Substitutions in a Minibinder Against ERI1 Exoribonuclease Family Member 3

The target is ERI1 exoribonuclease family member 3, in a mammalian form whose sequence here may be a single domain of the protein.

Target sequence: VFGMPQVHWLQNLVKITYFSFLCLQEIIEFPILKLNGRTMEIESTFHMYVQPVVHPQLTPFCTEGIIGALYRVDEWMAKEGLLDPNVKSIFVTCGDWDLKVMLPGQCQYLGLPVADYFKQWINLKKAYSFAMGCWPKNGLLDMNKGLSLQHIGRPHSGIDDCKNIANIMKTLAYRGFIFKQTSKPF

Starting minibinder: SIPLYEGIEIIRDGKILYIKVERKGDASLYDLRDNLFDYIPNMLGLTLVIYLDISDDGNTGYFKVEFSEDDDFSDDDFESILDFLLN

A model of the two together, with the target as the first chain:
Amino acid sequence: VFGMPQVHWLQNLVKITYFSFLCLQEIIEFPILKLNGRTMEIESTFHMYVQPVVHPQLTPFCTEGIIGALYRVDEWMAKEGLLDPNVKSIFVTCGDWDLKVMLPGQCQYLGLPVADYFKQWINLKKAYSFAMGCWPKNGLLDMNKGLSLQHIGRPHSGIDDCKNIANIMKTLAYRGFIFKQTSKPF
Amino acid sequence: SIPLYEGIEIIRDGKILYIKVERKGDASLYDLRDNLFDYIPNMLGLTLVIYLDISDDGNTGYFKVEFSEDDDFSDDDFESILDFLLN
């Protein structure tokens, strides 16, 4: 028997919102929804707007930038029990860019390590493609349409995007789909 | 469905694609970058670096897509990307 599908009890839905300036992209919103993979209920929310660091200049109020946000994410992860080695959890993104390119790139620019829990994820587009047999060309728009789901909230709001990710995951899970890691280890 | 992007022009130079698009309405050029970044490796098996430069009015996107020298960027791959952009 091919190995059992990886079952994640807790799934952290993330959609990082960016600001682009002078070929540098900076995180400006860091929303995370903790989804229970068994009940499909949202158990907790982390949400923070992040002050951008405009290259090569910084505002005088840069004390709550990405460094602070990453510290607060780690505190939230600990508070929610997501750092417990006996708890199976994984991030879910709509696409690979957020965790493969954006977050590592900003960490590298600032000389920061990438936390281990950011190094593996489920790309919802890939999971959808396996479940539905078609590639969701326009991301959340096409996934909602293909599943006959109404869009929640404002487009390009990170927290609202996470809510749409949750509804897509609930719908696929109801149809019997088992989510597993799609990212390659790095 | 209603197209989100129009005015698509593509120039292929070996393992580089230069793509110019006009966004329609509130369509995001960053969403298109992300969609290309997800489609190409997952469906075509190609490793890429993608760059996006946006016009001053925010409506025109200039993409540069560079494929790894280790990948075999075929005519079929190019046709698939063209179809992805046009349909």

The structures are modelled, and every effect reported rests on how a structure prediction model rates the interface, not on a measurement.

The first mutant carries a single substitution, F37W, and it ranks far lower than the incumbent, which at this point is the starting design. Binder residue F37 sits in the first helix, where its ring lies against the target's D96, W97, K100 and V101. W37 touches the same four residues. Nearby, binder N42 gains a hydrogen bond to target D96 and binder F84 reaches target W135, while binder N35 loses its contact with target N138. The listed contacts do not explain so large a drop; the bulkier tryptophan may simply fit this site less well. F37 stays.

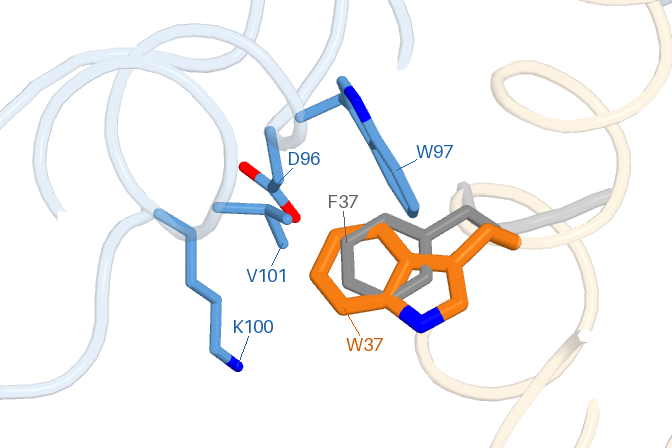
Close-up of F37W with target residues D96, W97, K100 and V101; the old side chain is gray, the new one orange and the target's residues blue. Dashes in these pictures mark polar contacts in a single prediction; the description keeps to bonds found in a majority of the models.

The next mutant combines four substitutions, L4S, F37E, E66D and D83N, and is expected to be a far weaker binder than the incumbent. In the binder's first loop, L4 rests against target N138, and S4 loses that contact. E37 keeps only W97 of the four target residues that F37 touches. Positions 66 and 83 have no lasting contact with the target before or after. The binder also moves somewhat in the model, and its I50 lets go of W97. A likely contributor is the exchange of a nonpolar ring for a negative charge near the target's acidic D96, but with four changes made together the blame cannot be assigned. None is kept.

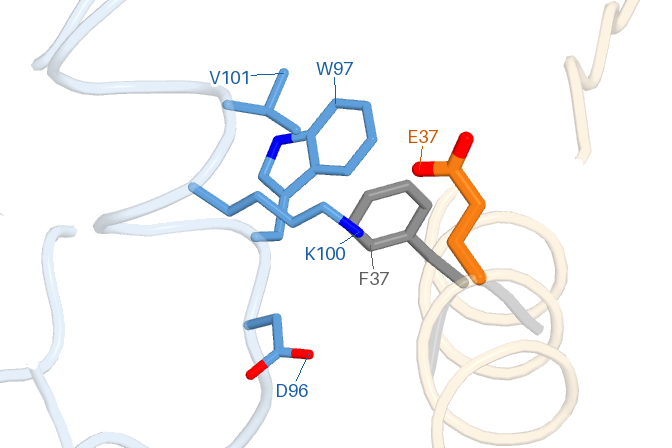
Close-up of F37E with target residues D96, W97, K100 and V101.

N42F, again a lone substitution, ranks higher than the incumbent. Position 42 is in the binder's first helix, one turn or so beyond F37. N42 forms a hydrogen bond with target K126 and also touches W135. F42 gives up the hydrogen bond, keeps its contact with K126 and W135, and adds F130. A nonpolar ring is chemically at home beside a phenylalanine, yet the contacts alone do not settle whether that new neighbor is the source of the gain. F42 is carried forward.

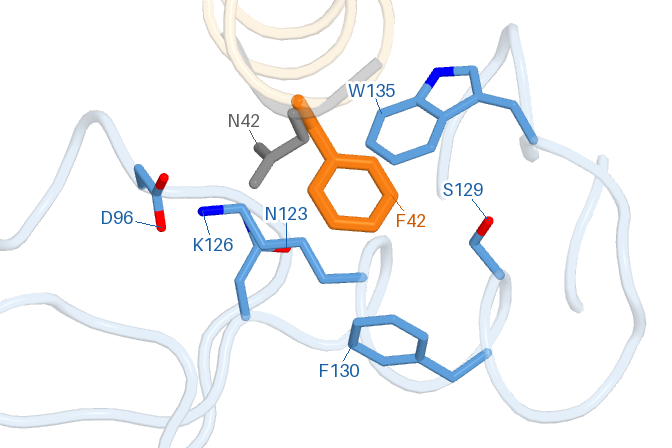
Close-up of N42F with target residues D96, N123, K126, S129, F130 and W135.

On that background, a mutant with Y39W, P41E, T47E and V49L is expected to be a stronger binder than the incumbent. W39, in the first helix, lies against target W135 just as Y39 does. P41 has no lasting contact with the target, whereas E41 forms salt bridges with K126 and K184, although it also brings a negative charge close to D96. Positions 47 and 49 remain without lasting contact, and binder M43 loses W135. The new salt bridges offer a plausible reason for the gain, since a glutamate suits a lysine-rich patch, but the four substitutions are not separated here. All four join the incumbent.

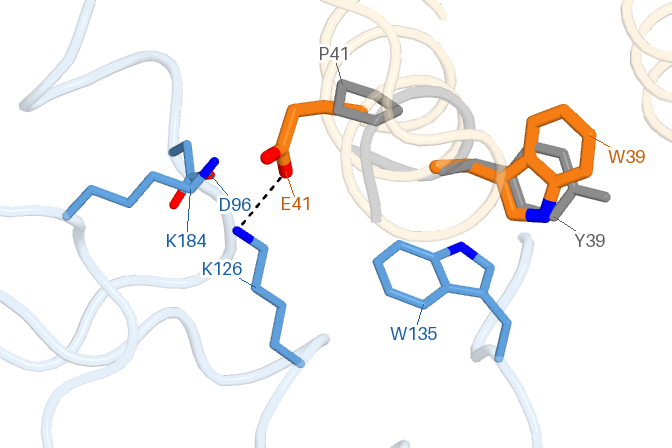
Close-up of Y39W and P41E with target residues D96, K126, W135 and K184.

D26T, F37H, D38L and W39M come together in the next mutant, which ranks far lower than the incumbent. D26 lies in a loop and has only a light touch on target P155 and H156. F37 and W39 make the contacts already described. D38 is the most connected of the four: it forms a salt bridge with target K125, hydrogen bonds to N123 and to the backbone of D96, and lies against G95, K125 and W135, even though D96 is itself acidic. The mutant has no reliably placed binding mode, so its contacts cannot be compared one by one. Replacing D38 with leucine does remove the charge that pairs with K125, which may matter, but the effect belongs to the set. The incumbent is unchanged.

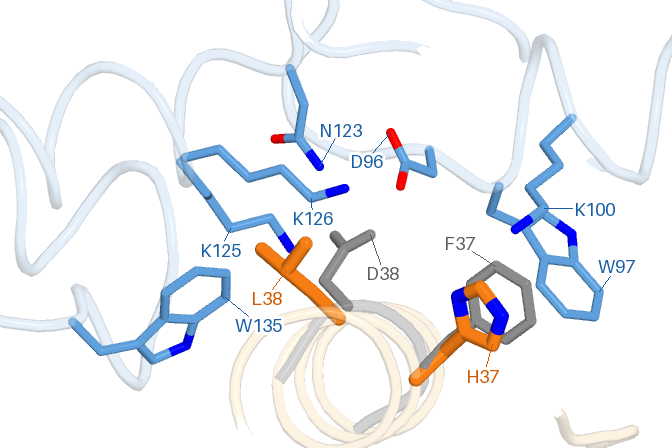
Close-up of F37H and D38L, the variant laid onto the incumbent's pose, with target residues D96, W97, K100, N123, K125, K126 and W135.

F37Q, tried alone, is expected to hurt binding badly. Q37 still touches target W97 but loses D96, K100 and V101. Elsewhere, binder E41 exchanges its salt bridge with K126 for one with K100. The polar amide is probably a poor replacement for an aromatic ring beside W97 and V101. The incumbent keeps F37.

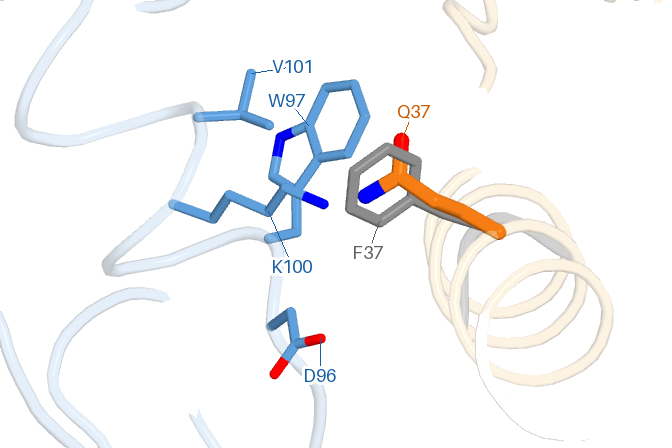
Close-up of F37Q with target residues D96, W97, K100 and V101.

With D31M, the mutant ranks level with the incumbent. D31 is near the start of the binder's first helix, where it has a slight contact with target H156; M31 has an equally slight one with N138. So marginal a contact on either side fits the lack of any clear change. The substitution is not adopted.

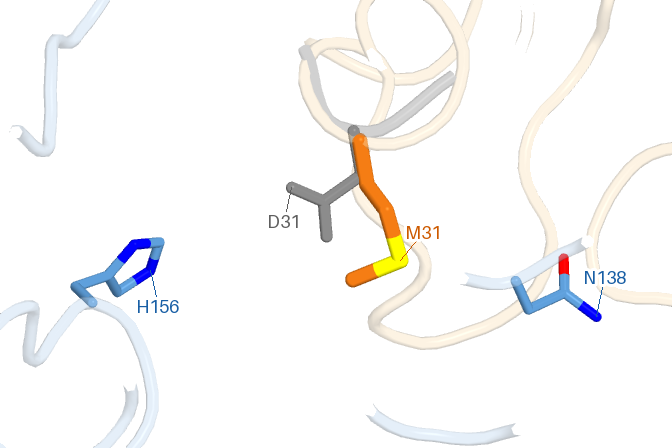
Close-up of D31M with target residues N138 and H156.

The substitution F37A makes for a mutant that ranks far lower than the incumbent. A37 loses all four of the target residues that F37 holds. Two contacts appear elsewhere, binder Y30 with target Y18 and binder F84 with target W135, but they do not make up for the loss in the prediction. Alanine's side chain is probably too small to fill the space the ring occupies. F37 remains in place.

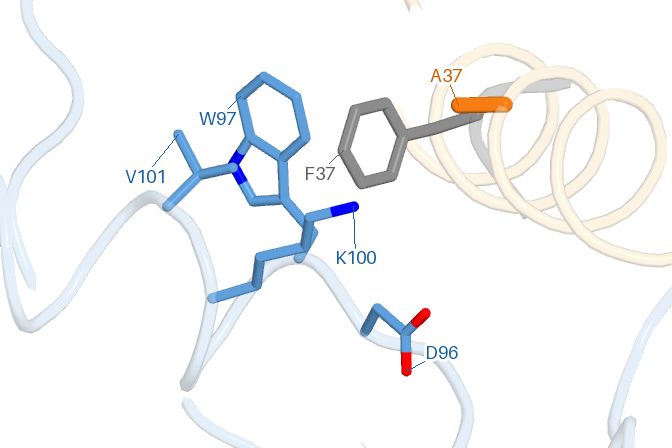
Close-up of F37A with target residues D96, W97, K100 and V101.

D34N leaves the predicted ranking essentially where it is. Position 34, also in the first helix, lies against target W97, and N34 does the same. Asparagine is close to aspartate in size but lacks its charge, so the result suggests that a negative charge counts for little at this spot. The incumbent keeps D34.

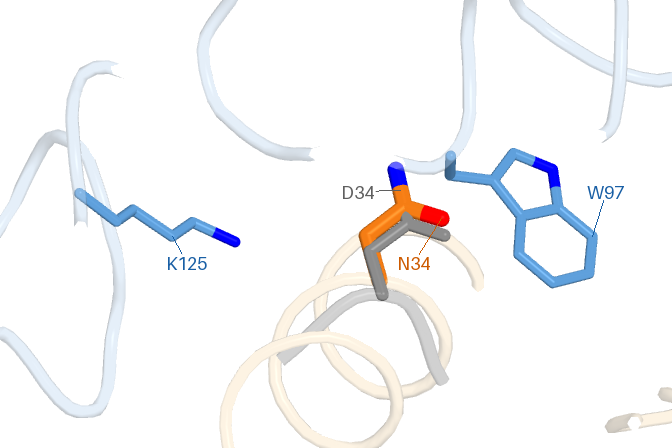
Close-up of D34N with target residues W97 and K125.

I2N is expected to help, and this mutant replaces the incumbent. I2 sits in the loop at the start of the binder with no lasting contact, and N2 gains only a faint one with target K137. Other changes are mixed: binder L49 now lies against target V101, while N35 loses its hydrogen bond to the backbone of K137. These contacts give no firm explanation for the improvement. N2 is carried forward.

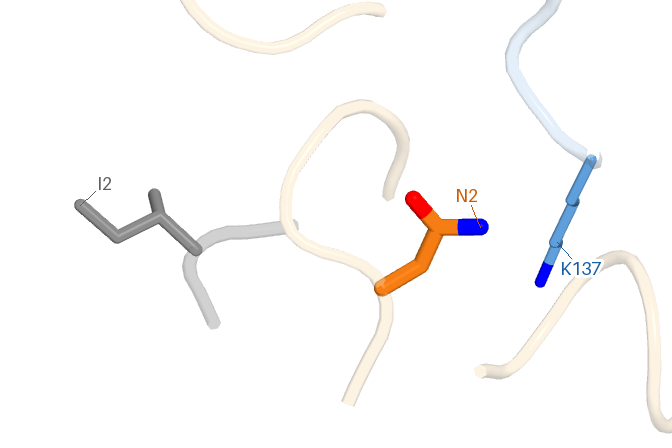
Close-up of I2N, the old binder laid onto the new pose, with target residue K137.

Back at position 42, the substitution F42L yields a mutant that is expected to be a far weaker binder than the incumbent. L42 retains K126 and W135 but no longer reaches F130. Around it, binder N35 regains its hydrogen bond to the backbone of K137 but loses N138, binder E41 adds a salt bridge with K184, and binder D38 no longer lies against K125. Leucine is nonpolar like phenylalanine but lacks the ring, so greasiness alone is evidently not enough here; the contacts do not account for the size of the drop. F42 stays.

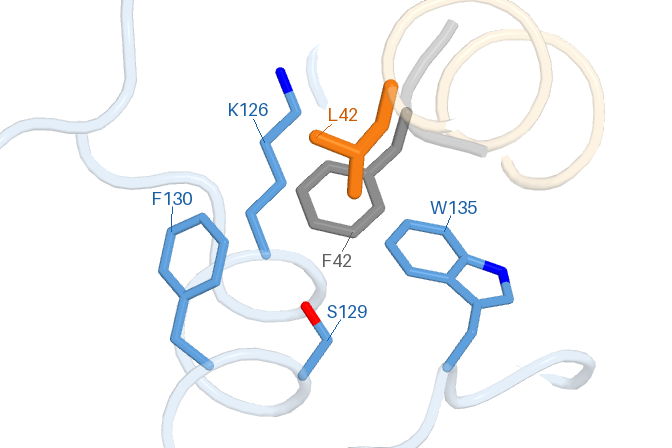
Close-up of F42L with target residues K126, S129, F130 and W135.

D38Y ranks far lower than the incumbent. The binder takes up a different position in the model, with Y38 against target K15 and H156 and none of D38's former contacts with G95, D96, N123, K125 and W135. Tyrosine has no negative charge to offer K125, and losing that salt bridge probably contributes. D38 is retained.

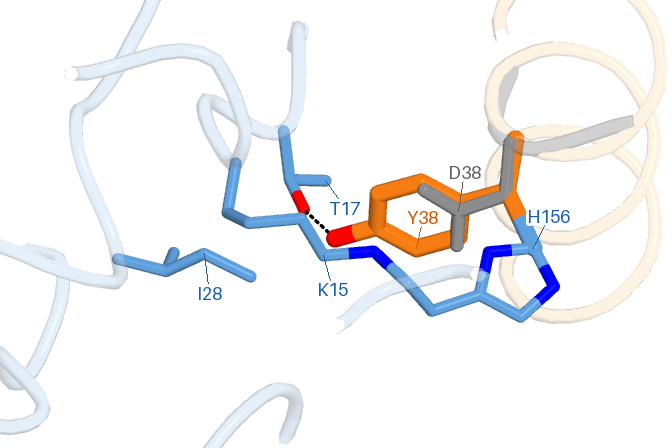
Close-up of D38Y, the old binder laid onto the new pose, with target residues K15, T17, I28 and H156.

The mutant with D31E, N35T, F42Y and L49M is expected to be a weaker binder than the incumbent, by a clear margin but not an extreme one. D31 has a hydrogen bond to target H156; E31 instead forms a salt bridge with K125, a hydrogen bond to the backbone of G139 and a contact with N138. N35 has a hydrogen bond to K125 and touches N138, while T35 bonds to W135 and to the backbone of K137. Y42 keeps K126 and W135 but misses F130. M49 adds W97 to L49's contact with V101, and binder I50 loses W97. Several of these exchanges look favorable on paper, so the contacts do not explain the decline, and no one substitution can be held responsible. None is adopted.

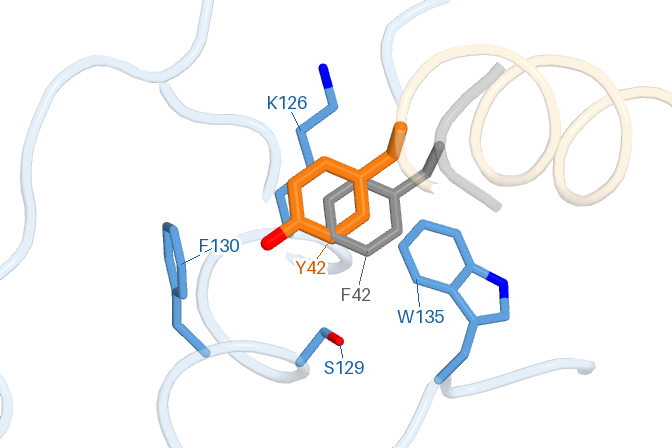
Close-up of F42Y with target residues K126, S129, F130 and W135.

F42T has no appreciable effect on the predicted ranking. T42 touches K126 and W135 and, like L42, does not reach F130. Binder N35 now contacts K137, and E41 gains a salt bridge with K100. Because threonine holds level without F130 where leucine falls far behind, losing that residue cannot by itself explain the leucine result. The incumbent keeps F42.

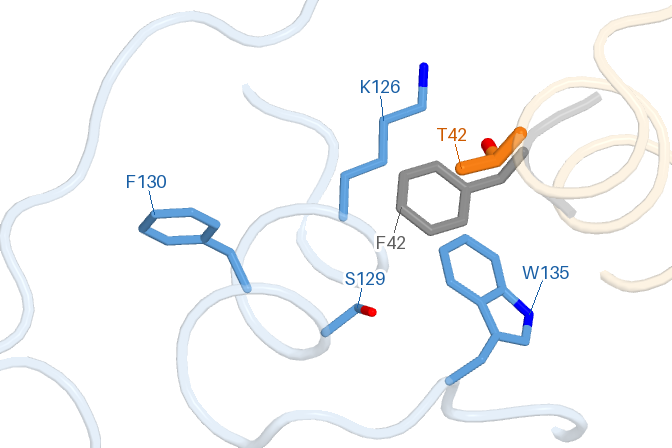
Close-up of F42T with target residues K126, S129, F130 and W135.

D31E, now on its own, ranks on a par with the incumbent. E31 keeps the hydrogen bond to target H156, though its negative charge comes near the target's acidic D161. The two acids carry the same charge and differ by little in length, which fits the small effect. D31 stays.

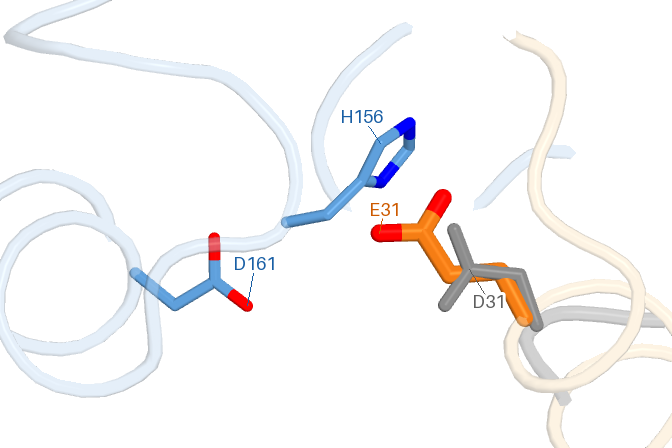
Close-up of D31E with target residues H156 and D161.

D38K is expected to hurt binding severely. No dependable placement of the mutant on the target emerges, so there are no new contacts to set against D38's salt bridge with K125 and its hydrogen bonds to N123 and the backbone of D96. Lysine reverses the charge, which would set like against like at K125, a plausible reason for the loss. D38 is kept.

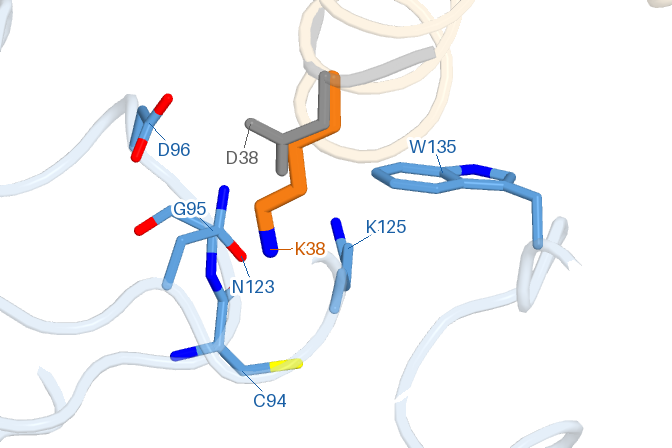
Close-up of D38K, the variant laid onto the incumbent's pose, with target residues C94, G95, D96, N123, K125 and W135.

The best design overall is therefore the I2N mutant, which also carries Y39W, P41E, N42F, T47E and V49L. It ranks far higher than the starting design, and its interface is predicted with confidence.

Best design: SNPLYEGIEIIRDGKILYIKVERKGDASLYDLRDNLFDWIEFMLGLELLIYLDISDDGNTGYFKVEFSEDDDFSDDDFESILDFLLN

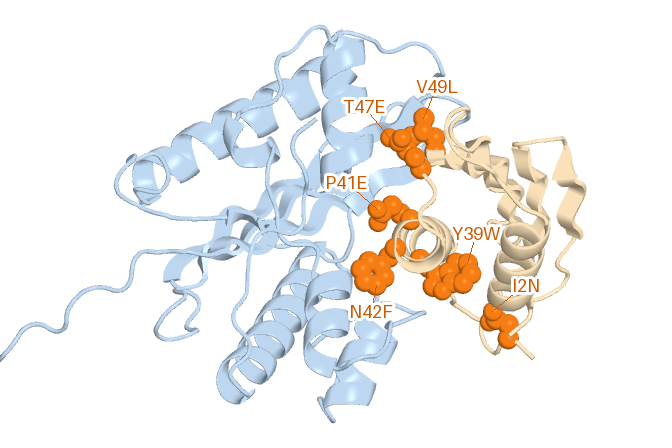
The whole final complex, with the target in pale blue, the binder in pale orange and the side chains that differ from the start shown as orange spheres.

Taken together, the predictions favor a binder that presents its first helix to the target, with F37 and D38 at the center. Position 37 wants phenylalanine itself. Alanine, glutamine and tryptophan each rank far lower when tried alone, and glutamate and histidine appear only in combinations that fare just as badly. The tryptophan result is a useful warning, since the same contacts can be present while the prediction collapses. Position 38 wants a negative charge facing K125, with hydrogen bonds to N123 and the backbone of D96. Tyrosine and lysine are both heavily penalized there, and leucine fails as part of a group.

Position 42 is subtler. Phenylalanine is favored over asparagine, threonine does as well as phenylalanine, and leucine is to be avoided; tyrosine is seen only in a weaker combination. No single property explains that pattern. At position 39 an aromatic side chain against W135 is a sensible choice, and at 41 a glutamate near the target's lysines, but both arrive in a group of four, so their separate worth is unproven. Asparagine at position 2 is favored, for reasons the contacts leave unclear.

Positions 31 and 34 are forgiving: methionine or glutamate at 31, and asparagine at 34, change little when made alone. What the predictions most clearly advise against is disturbing F37 or removing the negative charge at D38, and neither loss is offset by new contacts elsewhere.